# Side-chain swaps in a minibinder against a Eubacteriales recombinase family protein

Target sequence (possibly a single domain): MEGQKREWIYCAIDAPEDSGNTLKDQRQQLMDYAEQMGFEIAGSASDTGRQPFWERSGFCEFIESAKNGRTDILLLASLHCIGHTAMQLAQFQAMAGSLGIEVYSPMTGAMQFCQ

Starting minibinder, 67 residues: SEEEEIRRQVEEKLKNDPELRELFQELLAEDGELSDEELLEKAVRAAAFWSRVGNIAAFFNIRELAQ

Predicted structure:
Amino acid sequence: MEGQKREWIYCAIDAPEDSGNTLKDQRQQLMDYAEQMGFEIAGSASDTGRQPFWERSGFCEFIESAKNGRTDILLLASLHCIGHTAMQLAQFQAMAGSLGIEVYSPMTGAMQFCQ
Amino acid sequence: SEEEEIRRQVEEKLKNDPELRELFQELLAEDGELSDEELLEKAVRAAAFWSRVGNIAAFFNIRELAQ
Repeated sequence: MEGQKREWIYCAIDAPEDSGNTLKDQRQQLMDYAEQMGFEIAGSASDTGRQPFWERSGFCEFIESAKNGRTDILLLASLHCIGHTAMQLAQFQAMAGSLGIEVYSPMTGAMQFCQ
Repeated sequence: SEEEEIRRQVEEKLKNDPELRELFQELLAEDGELSDEELLEKAVRAAAFWSRVGNIAAFFNIRELAQ
């Protein structure tokens, strides 16, 4: 069970365009972390804009991979990449639990939900 | 169709459950209350997402998640 974990790298910013290279910086940070942890990279996606996560095309790519059993971990820079209200984050937690997905950030490691 | 079934489920819940309606306003509204039509459309989009996840019941049980 504890073999090499497969991870999806997800980057996001609230701005409509990445003029400050923030997505590129997130991606590099997450790639470095994945290498350090020995994760197999299952895929990656990024989004811009302020739509909720359930409407983002990049996030939905991750969902399709997770539904098909090809992903164990979602790696992101922080939960602000997902949402900024308690209700949005609660929905995200429920989604992760439904799909059996662990969520990691370089700053915290594995995030605990429902604990 | 599946989309029509999801819409009917959302309409029924919004009609019959005032507490859920208020929680959906909190989840889906960004600035002020949504009209009934706006609330329905946004809730249907969220419910469709949860249907793709395979757990639409989790979306309708939002009051348990908001605790």

The target site combines a hydrophobic patch around Phe53, Trp54, Ile63 and Met95 with a helical face carrying Met87, Gln88, Gln91, Ala94 and Ser98. Loop residues Arg50 to Pro52 and Thr85 border it. The binder meets this surface with helices 2, 3 and 4.

All structures and binding outcomes here come from computation, and none is measured. Each variant is built on and compared with the template, meaning the best design so far. Swaps are always in the binder, and the residues they touch belong to the target.

## Helix 3 and its neighbours

F49Y and A66L alter binder Phe49, which rests against target Phe53, Trp54, Phe59, Cys60, Ile63 and Met95, and Ala66, which grazes Met87. The pair is predicted to be very harmful. No reliable bound arrangement emerges, so contacts offer no explanation, though a hydroxyl may be costly in such nonpolar surroundings.

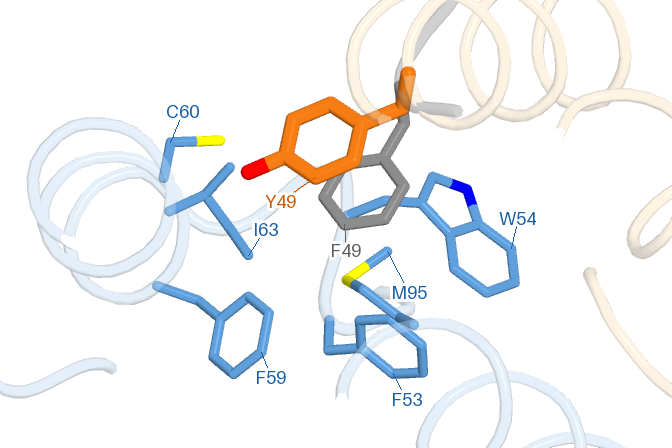
F49Y beside target Phe53, Trp54, Ile63 and Met95, with the old side chain gray, the new one orange and target residues blue. Throughout, dashed lines are the polar contacts of just the one model drawn; the text follows the consensus of the predictions, so the two can differ.

W50F is combined with the same A66L. Binder Trp50 hydrogen-bonds to Gln91 and lies against Ala94 and Met95. The modelled interaction gets stronger, and this variant becomes the template. Phe50 sits against Phe53 and Trp54, Leu66 packs on Met87, and binder Phe59 gains a backbone hydrogen bond to Gln91. Better hydrophobic packing at either position could be responsible. Because Leu66 is tolerated here, Tyr49 is the likelier cause of the previous loss.

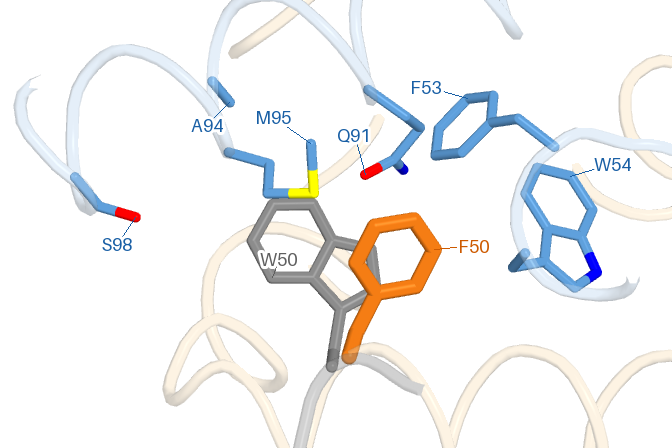
W50F with target Phe53, Trp54, Gln91, Ala94 and Met95.

R45M and F59A replace binder Arg45, which forms a salt bridge with Glu55, and binder Phe59, with its backbone bond to Gln91. Together they are expected to hurt. Met45 merely leans on Glu55, and Ala59 hardly reaches Gln91. Binder Lys42 takes over the salt bridge, which suggests that lost bulk at position 59 matters more.

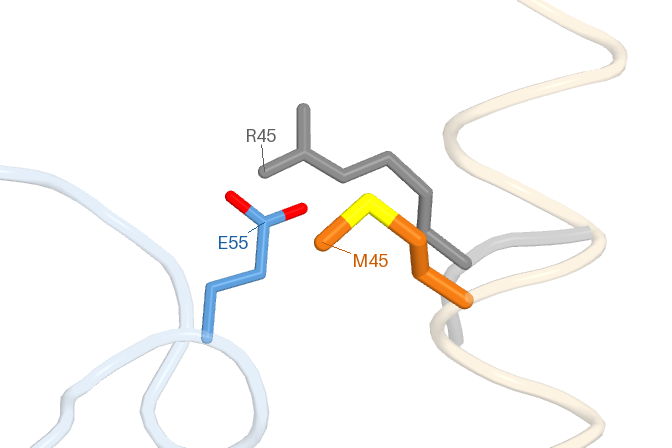
R45M next to target Glu55.

L28F and F59Y enlarge binder Leu28, which contacts Trp54, and add a hydroxyl to binder Phe59 near Gln91. The variant is predicted to bind much more weakly. Its placement on the target is too uncertain to show which swap is responsible.

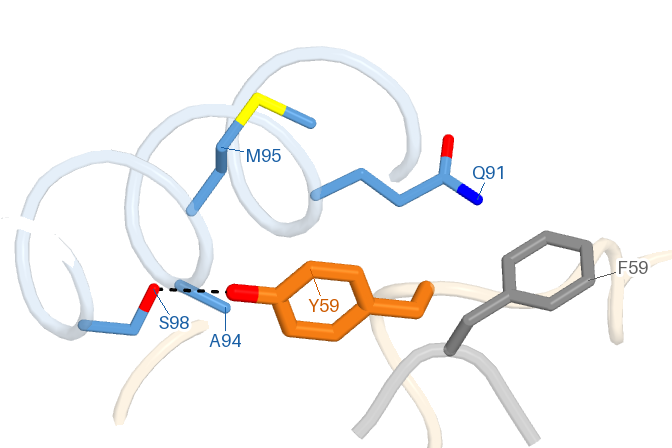
F59Y with target Gln91, Ala94, Met95 and Ser98.

L23M and F50A change binder Leu23, lying on Met87, and Phe50, lying on Phe53 and Trp54. The modelled interaction weakens. Met23 still reaches Met87, whereas Ala50 has no lasting target contact, so the missing ring is the more probable cause.

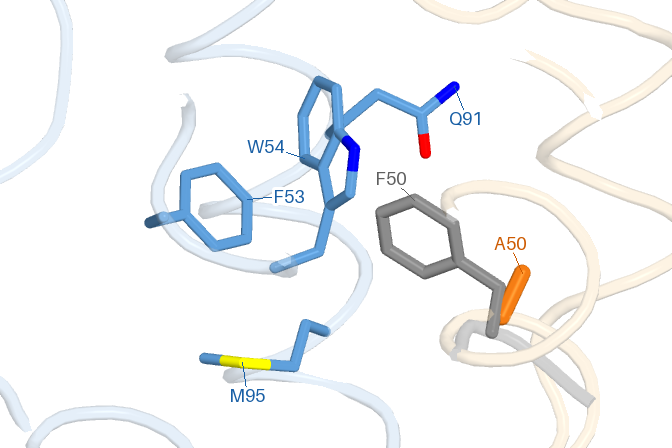
F50A with target Phe53, Trp54, Gln91 and Met95.

R45N alone removes the charge that pairs binder Arg45 with Glu55. It is predicted to be harmless but brings no gain, and the template is unchanged. Asn45 makes no persistent contact, implying that this salt bridge contributes little, as is common for ion pairs near solvent.

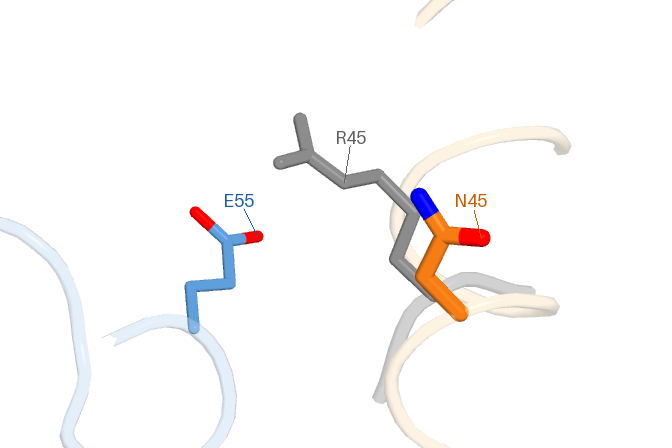
R45N next to target Glu55.

## Helix 4 and the end of helix 3

N55S shortens binder Asn55, which hydrogen-bonds to Ser98. The variant is predicted to bind far more tightly and becomes the template. Ser55 sits against Ala94, while binder Val53 gains a backbone hydrogen bond to Ser98 and packs on Leu99. The smaller side chain probably lets this part of the binder settle closer to the target helix.

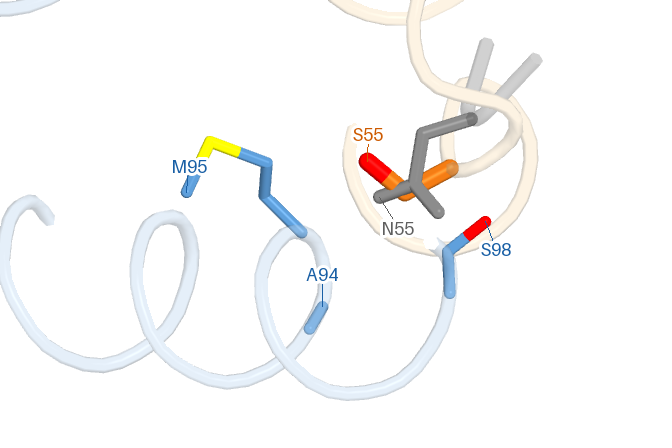
N55S with target Ala94, Met95 and Ser98.

I62A trims binder Ile62, which rests on Met87. In this template, the modelled interaction becomes much weaker. Ala62 still touches Met87 and also Gln91, but binder Glu26 leaves Met87 and Ala58 loses its backbone bond to Gln91. The cost may come from a shift in the surrounding packing.

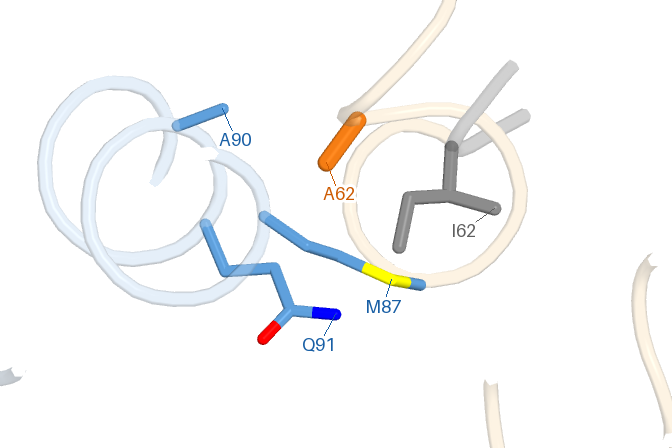
I62A with target Met87, Ala90 and Gln91.

R52W and L66W introduce two tryptophans. Binder Arg52 pairs with Glu64 while lying near the like-charged Lys67, and Leu66 covers Ala86 and Met87. The combination is expected to hurt. Trp52 spreads across Cys60, Ile63, Glu64 and Lys67, and Trp66 keeps the leucine's partners. The broader contact may not repay the lost salt bridge, or either ring may fit poorly.

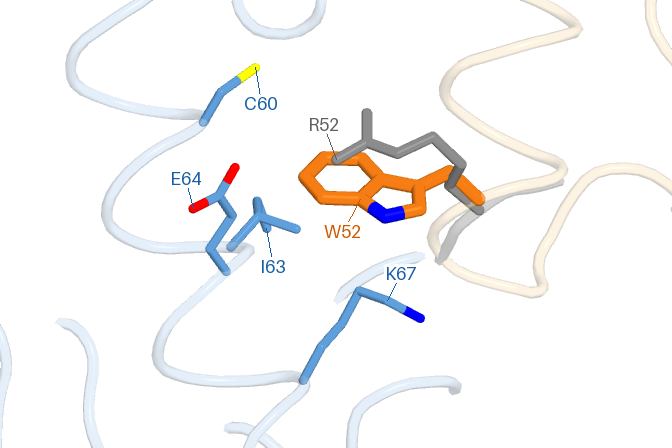
R52W with target Cys60, Ile63, Glu64 and Lys67.

I62Y puts a large ring where binder Ile62 meets Met87. This swap is predicted to be strongly harmful. Tyr62 touches the same residue, so the contacts do not explain the loss, although crowding is plausible.

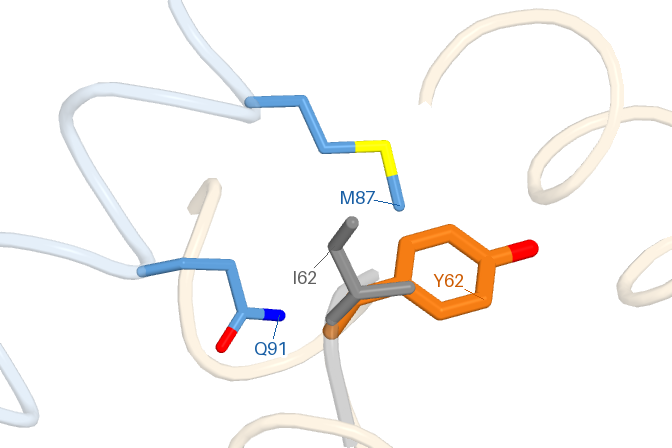
I62Y with target Met87 and Gln91.

## The target loops and the Met87–Gln91 face

D31Y and A43T change binder Asp31 and Ala43, neither of which has a consistent target contact. The pair is predicted to be helpful and is carried forward. Tyr31 lies against Pro52, and binder Leu27 gains contact with Gln91 and a backbone hydrogen bond to Gln88. Thr43 stays off the target. Aromatic rings pack well on proline, making Tyr31 the likelier contributor, though it is not tested alone.

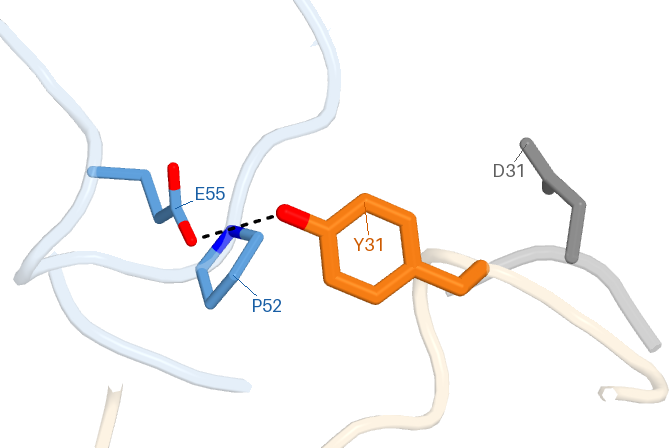
D31Y with target Pro52 and Glu55, the old binder laid onto the new pose.

E26Y and L27Y replace binder Glu26, which contacts Thr85 and Met87, and Leu27, which nestles among Trp54, Met87, Gln88 and Gln91. Predicted binding falls sharply. Tyr26 has no stable partner, Tyr27 moves to Thr85, Ala86 and Met87, and binder Glu30 leaves Gln51 and Pro52. The rings appear to displace helix 2.

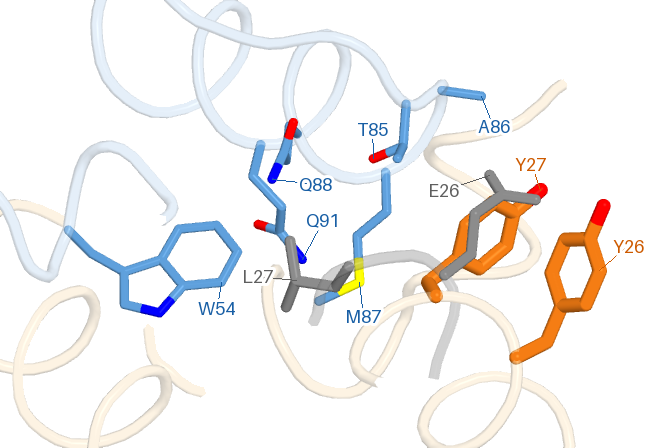
L27Y and E26Y with target Trp54, Thr85, Met87, Gln88 and Gln91.

F59L and I62A shrink two residues on the same face of helix 4. Binder Phe59 contacts Gln91, and Ile62 now touches Met87, Ala90 and Gln91. The variant is predicted to bind more tightly and becomes the template. Leu59 keeps the packing and backbone bond at Gln91, Ala62 touches only Met87, and binder Ala58 gains a backbone bond to Gln91. Since I62A alone was very harmful in the earlier prediction, its effect seems to depend on context, whether from Leu59 or the intervening swaps.

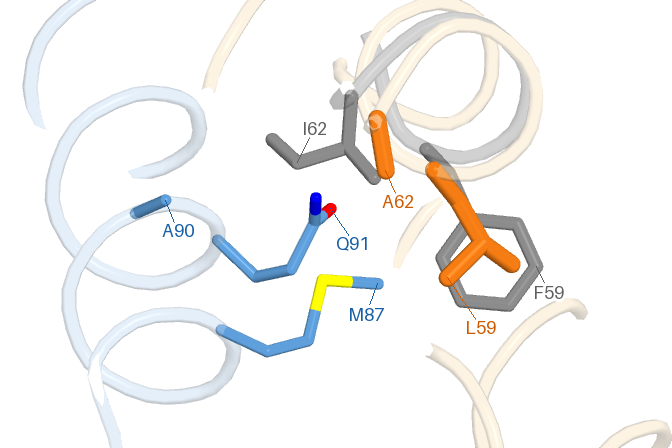
I62A and F59L with target Met87, Ala90 and Gln91.

L28Y and A58P alter binder Leu28, on Trp54, and Ala58, whose backbone bonds to Gln91. They are expected to hurt badly. Tyr28 hydrogen-bonds to Trp54 and touches Pro52, Pro58 rests on Ala94 without the bond to Gln91, and helix 2 loses its backbone bonds to Thr85 and Gln88. Proline has no amide hydrogen to donate, and the tyrosine may unseat helix 2, so either could be responsible.

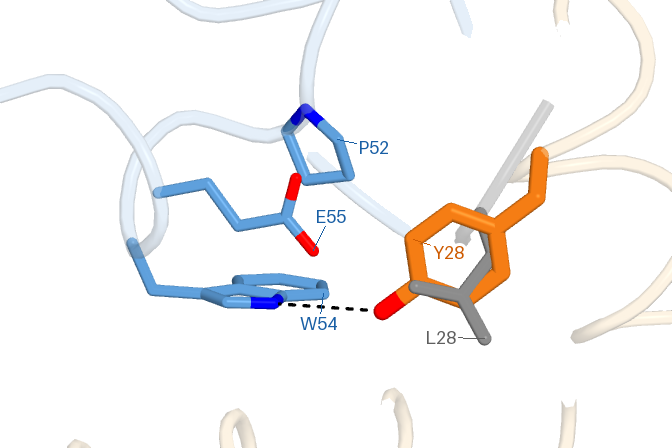
L28Y with target Pro52, Trp54 and Glu55, the old binder laid onto the new pose.

E26N and E30A remove two acidic side chains. Binder Glu26 makes a backbone bond to Thr85, while Glu30 lies along Arg50, Gln51 and Pro52 and hydrogen-bonds to Gln88. Predicted binding is essentially unchanged, so the template stays. Asn26 adds hydrogen bonds to Thr85 and the Met87 backbone, whereas Ala30 only brushes the target. These effects may cancel, or both may be small.

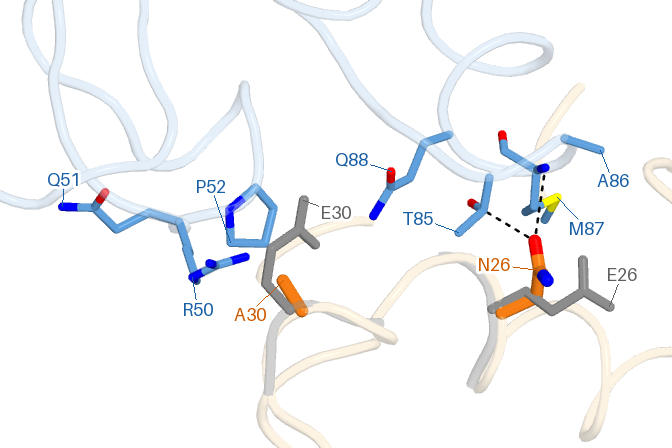
E26N and E30A with target Arg50, Gln51, Pro52, Thr85, Met87 and Gln88.

## Around target Trp54 and the rim

A46L and F50Y enlarge binder Ala46, which sits on Trp54, and Phe50, which contacts Phe53, Trp54 and Gln91. The modelled interaction gets far weaker. Leu46 stays on Trp54, but Tyr50 trades its packing for a hydrogen bond to Gln91, and helix 2 loses loop contacts. Crowding near Trp54 and lost aromatic packing are both plausible causes.

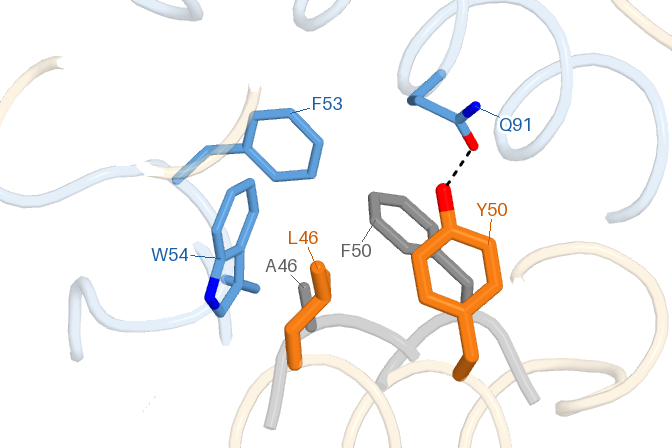
F50Y and A46L with target Phe53, Trp54 and Gln91.

L27D and R45V replace binder Leu27, set among Trp54, Met87, Gln88 and Gln91, and Arg45, paired with Glu55. The variant is predicted to bind much more weakly. Asp27 hydrogen-bonds to Thr85 and Gln88 but gives up Trp54 and Gln91, and Val45 scarcely meets the target. Arg45 was dispensable earlier, so a charge in the leucine's hydrophobic niche is the likelier problem.

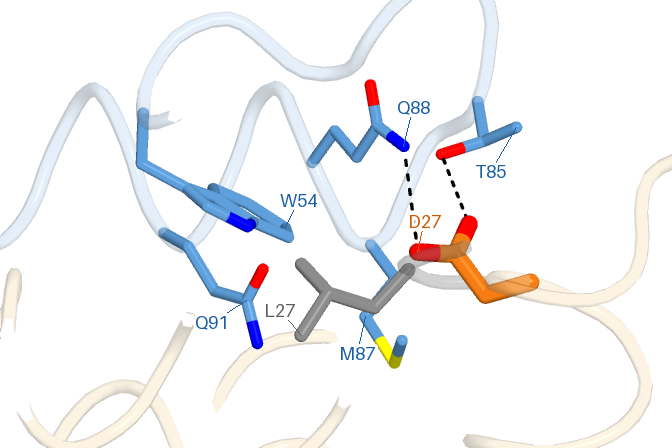
L27D with target Trp54, Thr85, Met87, Gln88 and Gln91.

A46L is paired with F49V, where binder Ala46 touches Trp54 and Phe49 spans Trp54, Ile63 and Met95. A large loss of binding is predicted. Leu46 remains on Trp54, Val49 no longer reaches Ile63, and helix 2 loses its backbone bonds to Thr85 and Gln88. Valine may underfill the patch, but both variants containing Leu46 disturb helix 2, so that swap is also suspect.

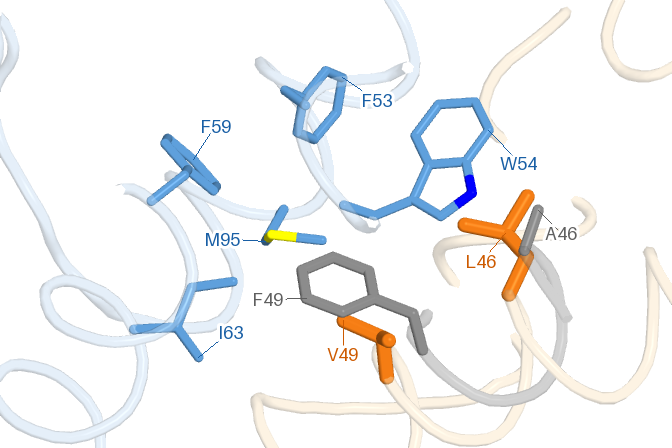
F49V and A46L with target Phe53, Trp54, Phe59, Ile63 and Met95.

E30A and L66F change binder Glu30, along the Arg50–Pro52 loop and Gln88, and Leu66, on Ala86, Met87 and Ala90. The swaps are predicted to be harmless, with no gain, and are not kept. Ala30 makes only faint contact, and Phe66 retains Ala86 and Met87. This second neutral result with Ala30 suggests that Glu30 contributes little.

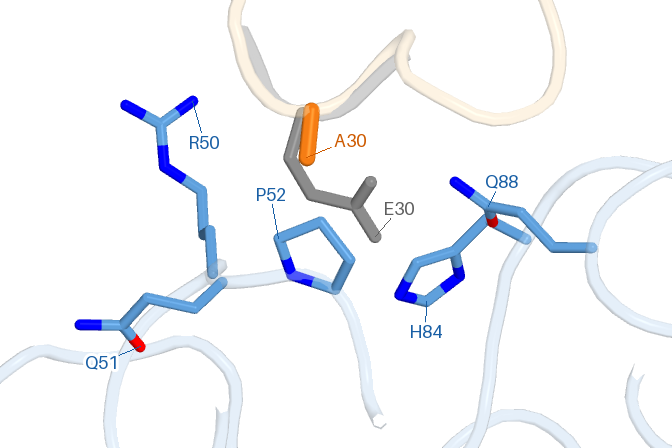
E30A with target Arg50, Gln51, Pro52, His84 and Gln88.

## The interface as a whole

The best design carries D31Y, A43T, W50F, N55S, F59L, I62A and A66L. It is predicted to bind far more tightly than the starting design, and its interface is modelled with confidence.

Best design: SEEEEIRRQVEEKLKNDPELRELFQELLAEYGELSDEELLEKTVRAAAFFSRVGSIAALFNARELLQ

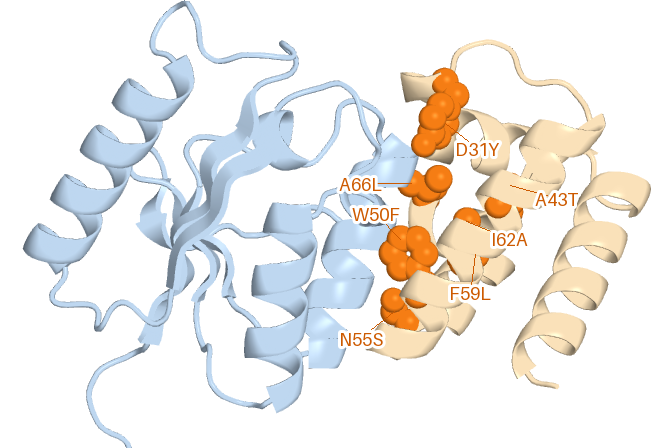
The whole final complex, with the target pale blue, the binder pale orange and side chains that differ from the start as orange spheres.

The predictions favor a hydrophobic centre around target Trp54, formed by binder Leu27, Leu28, a small Ala46, and phenylalanines at 49 and 50. Along the target helix, they favor serine at binder position 55, leucine at 59 together with alanine at 62, and leucine or phenylalanine at 66. This arrangement leaves the binder backbone free to hydrogen-bond with Thr85, Gln88, Gln91 and Ser98. At the rim, they favor a design with binder Tyr31 on target Pro52, while Glu30 and Arg45 appear replaceable.

The predictions disfavor designs with tyrosine at binder positions 27, 49, 50, 59 or 62, rings at 28, aspartate at 27, leucine at 46, proline at 58, or much smaller residues at 49 and 50. Most of these swaps are tested only in pairs, so their individual effects remain inferences. Throughout, added contacts or side-chain hydrogen bonds do not reliably improve predicted binding, and a close fit of nonpolar side chains appears to matter more.